A tyrosine sits next to an aspartate on one helix of the target, the UPF0178 protein PM10SUCC1_16590 from Fusobacteriia. Around it lies a mostly helical site that mixes charged and nonpolar side chains, and a 63-residue minibinder meets this site with its helices 1 and 3. All structures and binding changes described here are computed predictions, and none has been measured.

Target sequence: MRIIVDADACPKGAKKACEEQAARYGVDLVMVVDEAHELSGDFEVVQVGQGNDSVDYRITTMCEPGDIVVTQDYGLASILLERAGGVIHPKGMIYNIFNIESLMFQRHMGQKARKAGKRTKGPKKRTTEDDREFERNLISLLERIKK

Starting binder: QKLSYKEKFYIRALKFLRALENGNFSEEKLNKLKKYADNASGKDAKEIKRAFKRILRIYKRLQ

This is the structural model for those sequences.
């Protein structure tokens, strides 16, 4: 069992929670990145190359049924629902077969509105409550998969 | 090749979803992905067919 993080778009608070919970539960933590960032800690860094080796393709192929994946990418999450033991958004929402279609539809409609020149609300700034929600729901996934 | 049939299906599925996100709808590409799912056999066949069914629902909902 591993925690796999789509790390380029993952906030520091969510990364910190992943580090803390991986240590607590004795599971491996993997940070997957496509940029040359200085990341250090008790985790593996997987830097993908260019072209046919992207973060989402790497996570798709490396993921196993016991893994938890952290991502804000709804398309990737929809793929991983059949592969991972759990998929969680950095704000704490757990993806499932009941919410993924609506999430993708809402994002698609927002994108269409912006291309037509309509103003839409962007994502709200992350708060400390988001950090707590993510930690709580990450722990819930770890407890569910570990047993 | 290092990728399994299931892994190849998921990579093709992800590429298809990326096209939908960019507004590129192609019944031809949908049918190609359907053929990959229909040809799945063994222990992974049910999983792959469930995944395709979800992708089809997304396709129809996004148009």
């Amino acid at each position: 069992m591993r925690i796999i993080v789509d790390a380029d778009a993952c906030p520091k608070g969510a990364k910190k929670a992943c580090e803390e919970q991986a240590a607590r539960y004795g599971v491996d933590l993997v940070m997957v990145v496509d940029e040359a960032h200085e990341l250090s800690g008790d985790f593996e860094v997987v830097q993908v190359g260019q072209g046919n080796d992207s973060v989402d393709y790497r996570i798709t192929t490396m993921c196993e049924p016991g893994d938890i994946v952290v991502t804000q990418d709804y398309g990737l999450a929809s793929i991983l629902l059949e592969r991972a033991g759990g998929v969680i958004h950095p704000k704490g929402m757990i993806y499932n077969i009941f919410n993924i279609e609506s999430l993708m539809f809402q994002r698609h409609m927002g994108q269409k509105a912006r291309k037509a020149g309509k103003r839409t609300k962007g994502p709200k700034k992350r708060t400390t409550e988001d950090d707590r929600e993510f930690e709580r729901n990450l722990i819930s996934l770890l407890e569910r998969i570990k047993k | 090749q290092k990728l399994s049939y299931k892994e190849k299906f998921y990579i093709r599925a992800l590429k298809f979803l990326r096209a939908l996100e960019n507004g590129n709808f192609s019944e031809e590409k949908l049918n190609k992905l359907k053929k990959y799912a229909d040809n799945a056999s063994g222990k992974d066949a049910k999983e792959i067919k469930r995944a395709f069914k979800r992708i089809l629902r997304i396709y129809k909902r996004l148009q």

Each candidate is made from the incumbent, the best design so far, and compared with it. Changes always refer to binder residues.

Candidate 1 is R18P+E47Y. R18, on helix 1, forms salt bridges with target D56 and D73, while E47, on helix 3, rests against target E82. Predicted affinity is sharply down, and the starting design stays. The variant cannot be placed reliably on the target. Proline removes the positive charge and tends to break helices, either of which could matter, though E47Y may contribute.

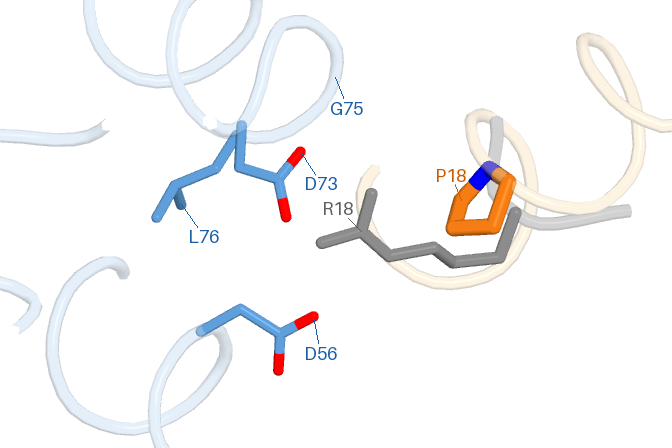
R18P laid onto the earlier design's pose near target D56 and D73, with the old side chain gray, the new one orange and target residues blue. Dashes in these pictures mark polar contacts in a single prediction; the text counts only contacts that most of the models share.

Candidate 2, A13I+R18Y, replaces the same arginine and a helix 1 alanine that only grazes target I79. Modelled engagement is greatly reduced relative to the incumbent. No trustworthy arrangement of the complex emerges. Tyrosine suits a helix better than proline does, so the missing charge beside the target aspartates looks like the common problem.

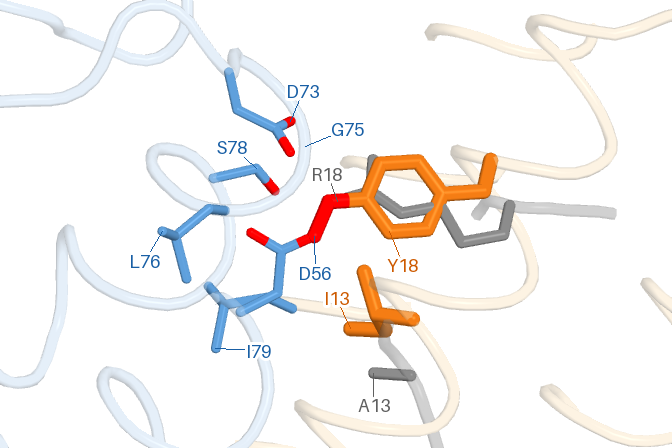
R18Y and A13I with target D56, D73 and I79.

Candidate 3 is Y10E+L62I. Y10, on helix 1, lies against target T60, I79, E82 and R83, and L62, on helix 3, meets target F105 and H108. After these changes, the binder is expected to bind much more loosely. E10 keeps I79 and forms a salt bridge with R83 but loses T60 and E82, while I62 keeps the leucine's partners. An ion pair apparently cannot replace the ring's broad packing, although isoleucine may carry its own cost.

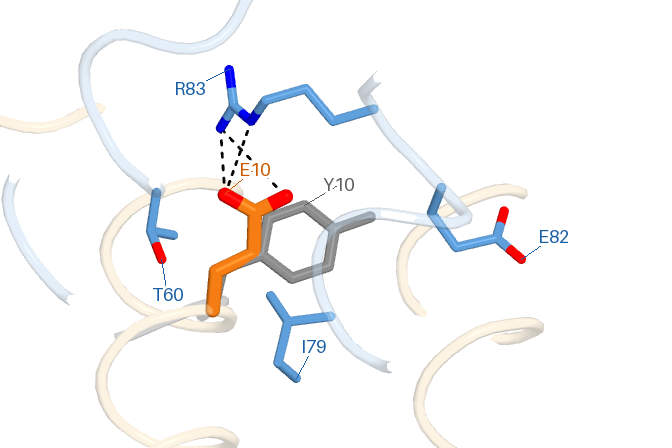
Y10E with target T60, I79, E82 and R83.

Candidate 4, E47K+R54Y, alters helix 3 where it touches target E82, with which R54 forms a salt bridge. The pair is predicted to weaken binding greatly. Both new residues still touch E82, and Y54 also reaches target I97, so the contacts do not readily explain the loss. The ring may fit awkwardly, or lysine may be unwelcome on an already positive helix.

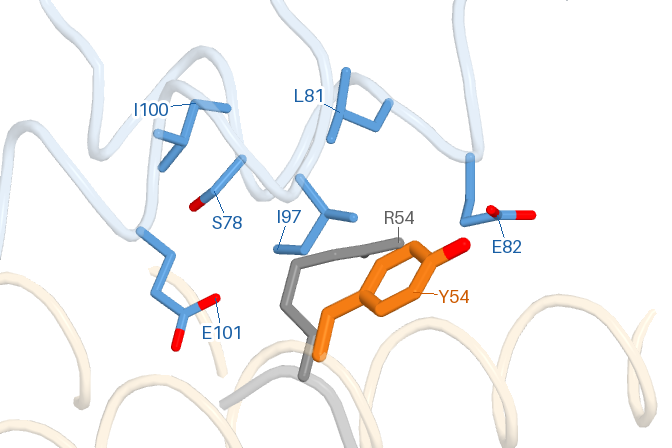
R54Y with target S78, L81, E82 and I97.

Candidate 5 is R18E+I58H. It reverses the charge facing target D56 and D73 and replaces a helix 3 isoleucine that leans on target M104. By prediction, this is probably a far worse binder. Its position on the target is unresolved. Glutamate cannot pair with the aspartates and would likely repel them, and histidine is a more polar neighbour for methionine.

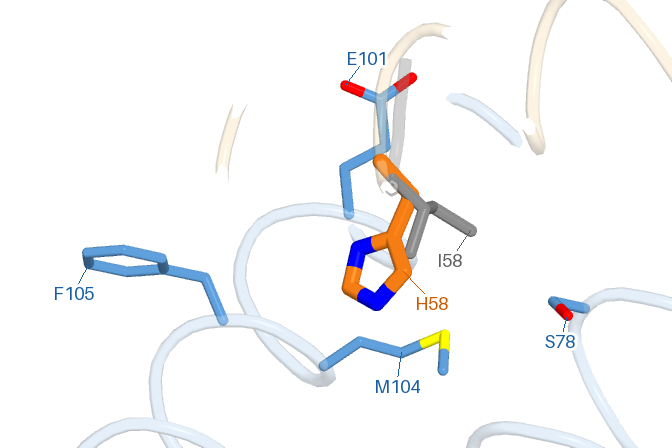
I58H laid onto the earlier design's pose near target E101, M104 and F105.

Candidate 6, Y10V+R57K, shrinks the residue spanning target T60, I79, E82 and R83 and swaps the helix 3 arginine paired with target E101. Computed affinity drops steeply. There is no dependable complex to inspect. Since lysine preserves the charge, the lost ring is the likelier cause, but the changes are not separated.

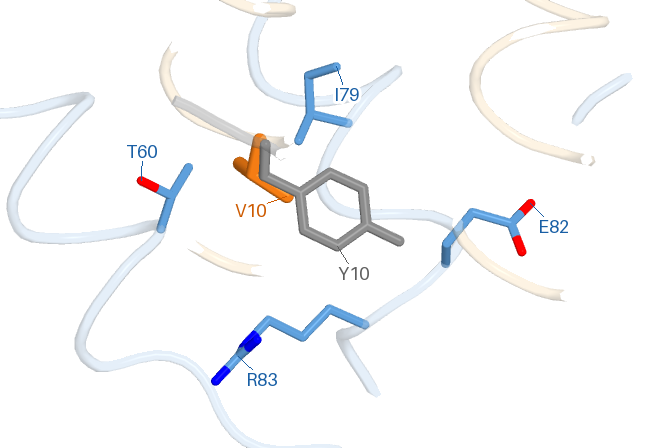
Y10V with target T60, I79, E82 and R83.

Candidate 7, Y10M+L62N, replaces that same tyrosine and the leucine against target F105 and H108. Predicted engagement falls far below the incumbent's. Placement is again uncertain. Flexible methionine may be a poor substitute for a flat ring, and asparagine offers little nonpolar surface to F105.

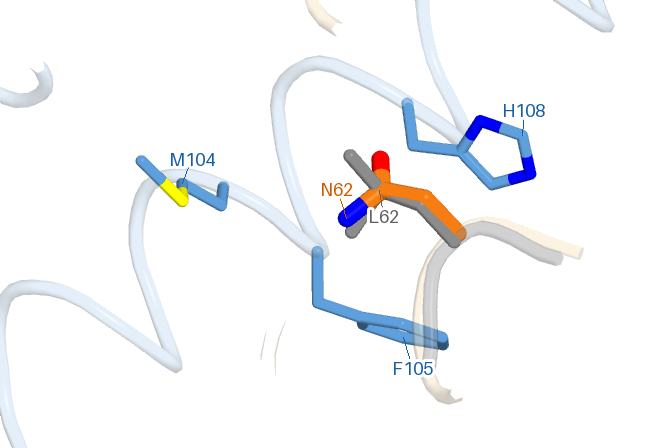
L62N with target M104, F105 and H108.

Candidate 8 is L17N+R61I. L17, on helix 1, covers target G75 and I79, and R61, on helix 3, lies along target F105. The binder is expected to hold on much more weakly. N17 hydrogen bonds to the G75 backbone and target S78 while still touching I79, and I61 meets target E101 and F105. Binder F25 loses target H108. The new hydrogen bonds may not repay the cost of taking an amide out of water.

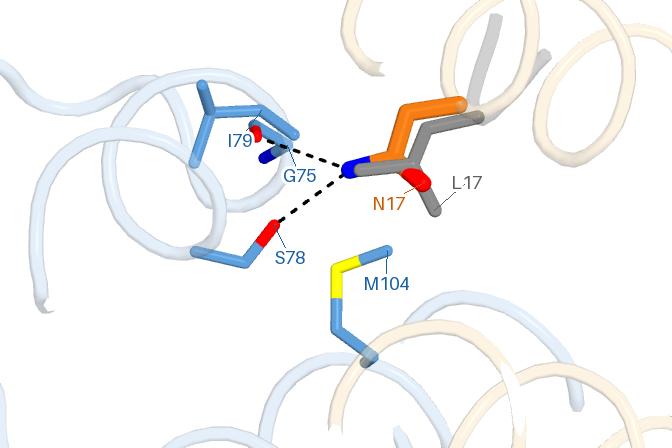
L17N with target G75, S78 and I79.

Candidate 9 is L14Y+E47R. L14, on helix 1, nestles among target D56, Y57 and I79, and E47 touches target E82. The calculation predicts much weaker binding. It settles on no clear binding geometry. Tyrosine may not fit the leucine's space, and arginine adds further positive charge to helix 3.

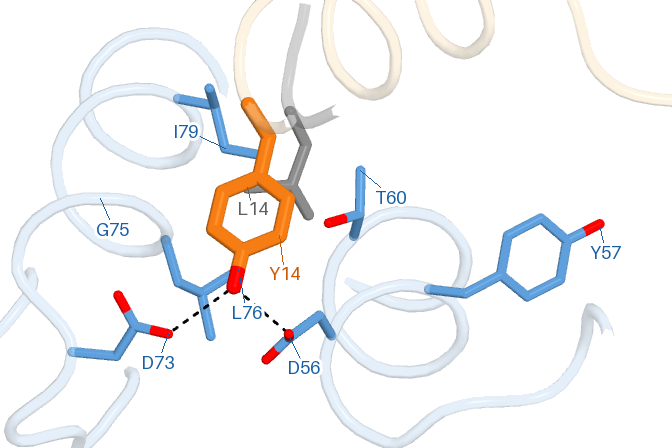
L14Y with target D56, Y57 and I79.

Candidate 10, E7N+L14V, shortens that leucine and replaces a helix 1 glutamate that just brushes target T61 and R83. The prediction marks it as probably a much poorer binder. N7 rests on T61 and hydrogen bonds to R83, while V14 trades target Y57 for L76. Binder K15 also loses Y57, suggesting that cover of this tyrosine matters more than the gains at position 7.

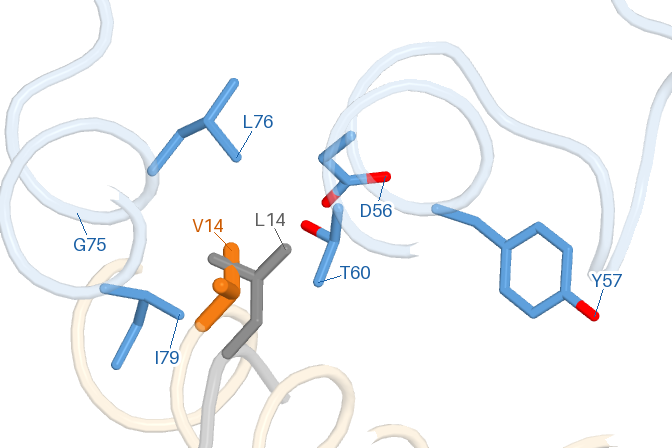
L14V with target D56, Y57, L76 and I79.

Candidate 11, R18N+L20H, replaces the partner of target D56 and D73 and a helix 1 leucine that skims target H108. Predicted affinity is heavily down. The complex is too uncertain to give contacts. Asparagine is polar but short and neutral, so it probably cannot do the arginine's job, and the histidine's share is unknown.

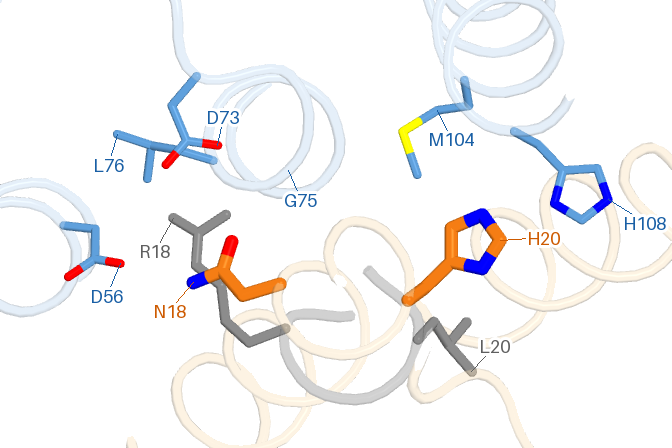
R18N and L20H with target D56, D73 and H108.

Candidate 12 is E21D+N22H, both on helix 1. E21 sits near the like charge of target D73 and makes a backbone hydrogen bond with target Q111, while N22 lightly touches target Q111 and K115. Modelled engagement is much reduced. D21 exchanges the glutamate's contacts for a salt bridge with target R107, and H22 stays marginal. Losing Q111 may matter, but the contacts do not explain so large a fall.

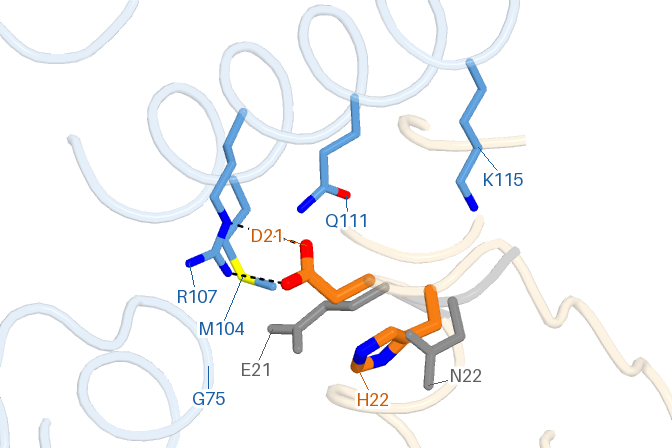
E21D and N22H with target R107, Q111 and K115.

Candidate 13, Y10F+L20A, removes the hydroxyl from the ring against target T60, I79, E82 and R83 and trims the leucine near target H108. The binder is predicted to bind far less tightly. F10 loses only T60, A20 still skims H108, and binder L17 slips off target G75. The hydroxyl may help seat the ring, or L20 may support the binder's own fold.

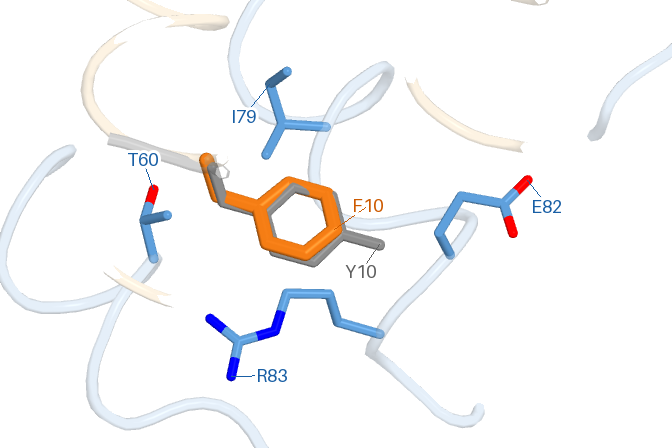
Y10F with target T60, I79, E82 and R83.

Candidate 14 is K6R+N24I. K6, on helix 1, lies near the like charge of target R83, and N24 is a loop residue with no lasting target contact. The changes are predicted to strengthen binding, and both carry forward in the new incumbent. R6 now rests against R83, and binder E47 gains a salt bridge with it, although Y10 and I11 give up some packing. Arginines can stack despite their charge, especially with a carboxylate nearby, which may explain the gain. An indirect effect of N24I remains possible.

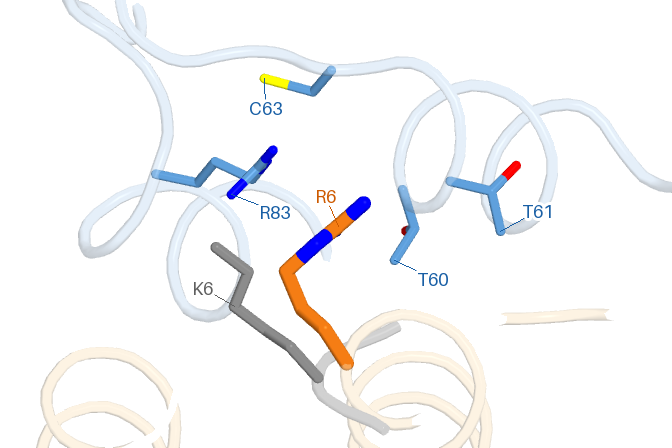
K6R with target T61, C63 and R83.

Candidate 15, R6Q+R50N, replaces the arginine against target R83 and the helix 3 arginine paired with target E82. The computed result is probably a worse binder, so the incumbent stays. Q6 touches R83 and hydrogen bonds to it, while N50 touches E82 without a salt bridge. That lost ion pair is a plausible cause, though glutamine may also stack less well.

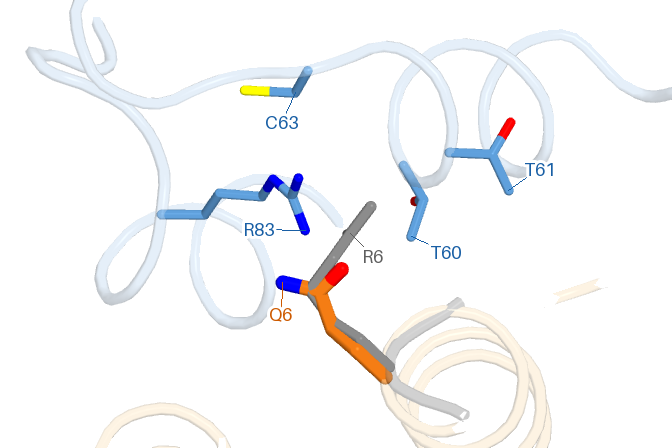
R6Q with target T61, C63 and R83.

Candidate 16 is R18M+A51H. R18 bridges target D56 and D73, and A51, on helix 3, touches target E82 in this incumbent. Predicted affinity falls a long way. No convincing placement is found. Methionine has much of arginine's length without its charge, which again points to the salt bridges, although histidine could also crowd position 51.

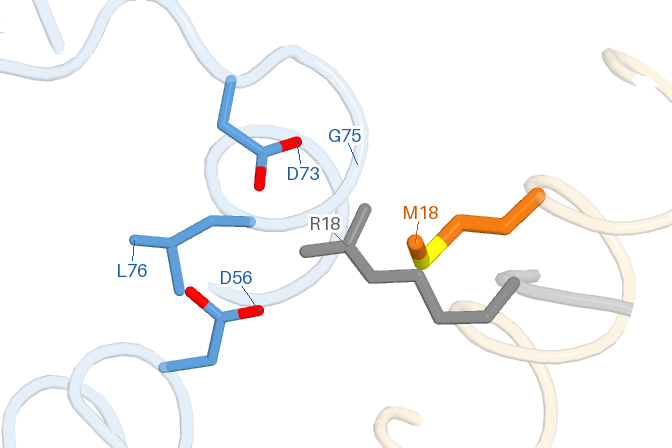
R18M with target D56 and D73.

Candidate 17 is A51T+R54I. A51 touches target E82, while R54 pairs with E82 and lies along target S78, L81 and I97. Predicted engagement improves, and both changes join the incumbent. T51 reaches target I79, and I54 keeps L81 and I97 without the salt bridge. Binder R6 and R57 gain hydrogen bonds to the target backbone at T61 and I97 respectively, and Y10 regains target R83. Compact side chains may let helix 3 settle onto this nonpolar patch, but neither change can be credited alone.

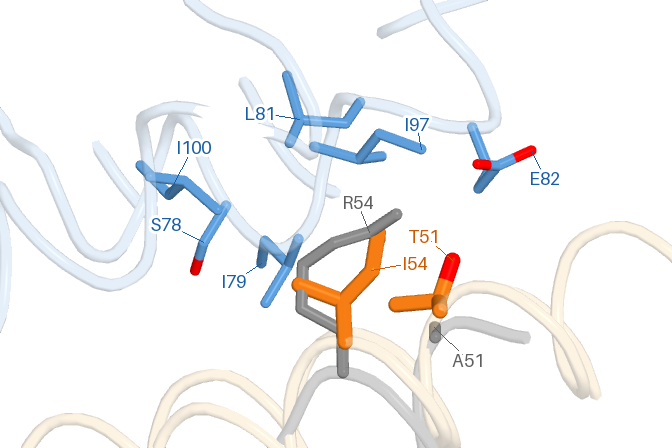
R54I and A51T with target I79, L81, E82 and I97.

Candidate 18, L14F+L20Y, puts rings in place of the leucine among target D56, Y57 and I79 and the leucine skimming target H108. Much looser binding is expected. F14 gains target G75 and L76 but loses Y57, Y20 meets target M104, and binder L17 loses I79. The added bulk may shift helix 1 out of its seat.

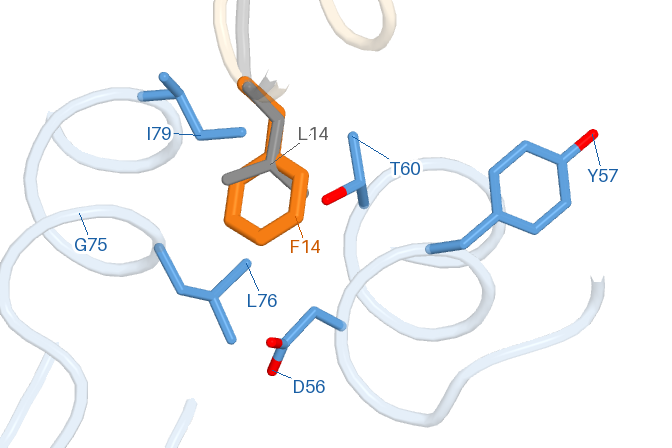
L14F with target D56, Y57, G75, L76 and I79.

Candidate 19, L14F+I54L, repeats the change at position 14 and replaces the isoleucine against target L81 and I97. It is predicted to weaken binding, and the incumbent stays. F14 again loses target Y57, and L54 moves to target S78 and I100. The milder loss suggests that L20Y added to the harm in candidate 18, while phenylalanine remains a suspect in both.

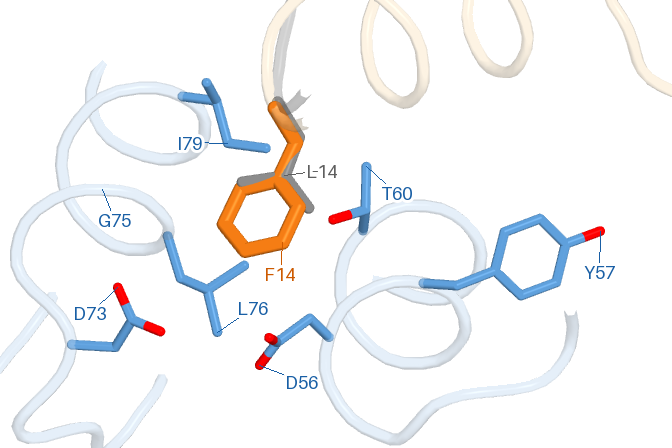
L14F with target D56, Y57, D73, L76 and I79.

The best design overall is candidate 17, which carries K6R+N24I+A51T+R54I. It is predicted to bind better than the start, and its interface is modelled with confidence.

Final binder: QKLSYREKFYIRALKFLRALENGIFSEEKLNKLKKYADNASGKDAKEIKRTFKIILRIYKRLQ

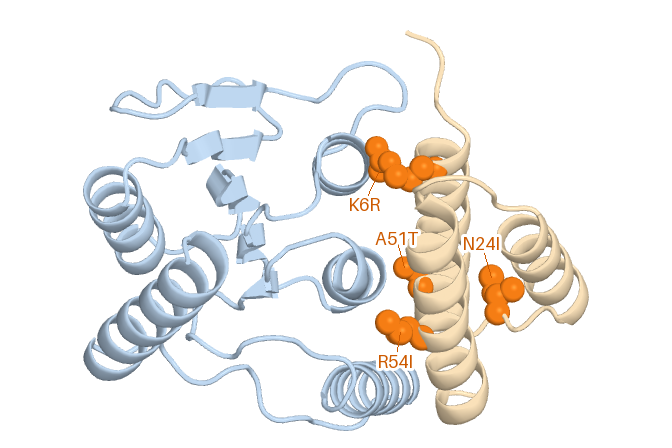
The whole final complex, with the target pale blue, the binder pale orange and the side chains that differ from the start as orange spheres.

Every candidate pairs two changes, so preferences at single positions are inferences. On binder helix 1, the predictions favor arginine at 18 to pair with target D56 and D73, and tyrosine at 10 to span target T60, I79 and R83. They favor leucine at 14, where it reaches target Y57 as valine and phenylalanine do not, and leucine at 17 over target G75 and I79. Around target R83, they favor arginine at binder position 6 alongside the acidic D44 and E47 of helix 3.

Further along helix 3, the favored design pairs R50 with target E82, and R57 and R61 with target E101. It sets a small threonine at 51 against target I79, isoleucine at 54 against L81 and I97, and nonpolar residues at 58 and 62 against M104, F105 and H108. The predictions argue against removing the positive charge at 18, replacing the tyrosine at 10 or the glutamate at 47, resizing the leucines at 14 and 20, and putting polar side chains at 17, 58 or 62. They generally favor keeping well-fitted packing over trading it for a new hydrogen bond or salt bridge.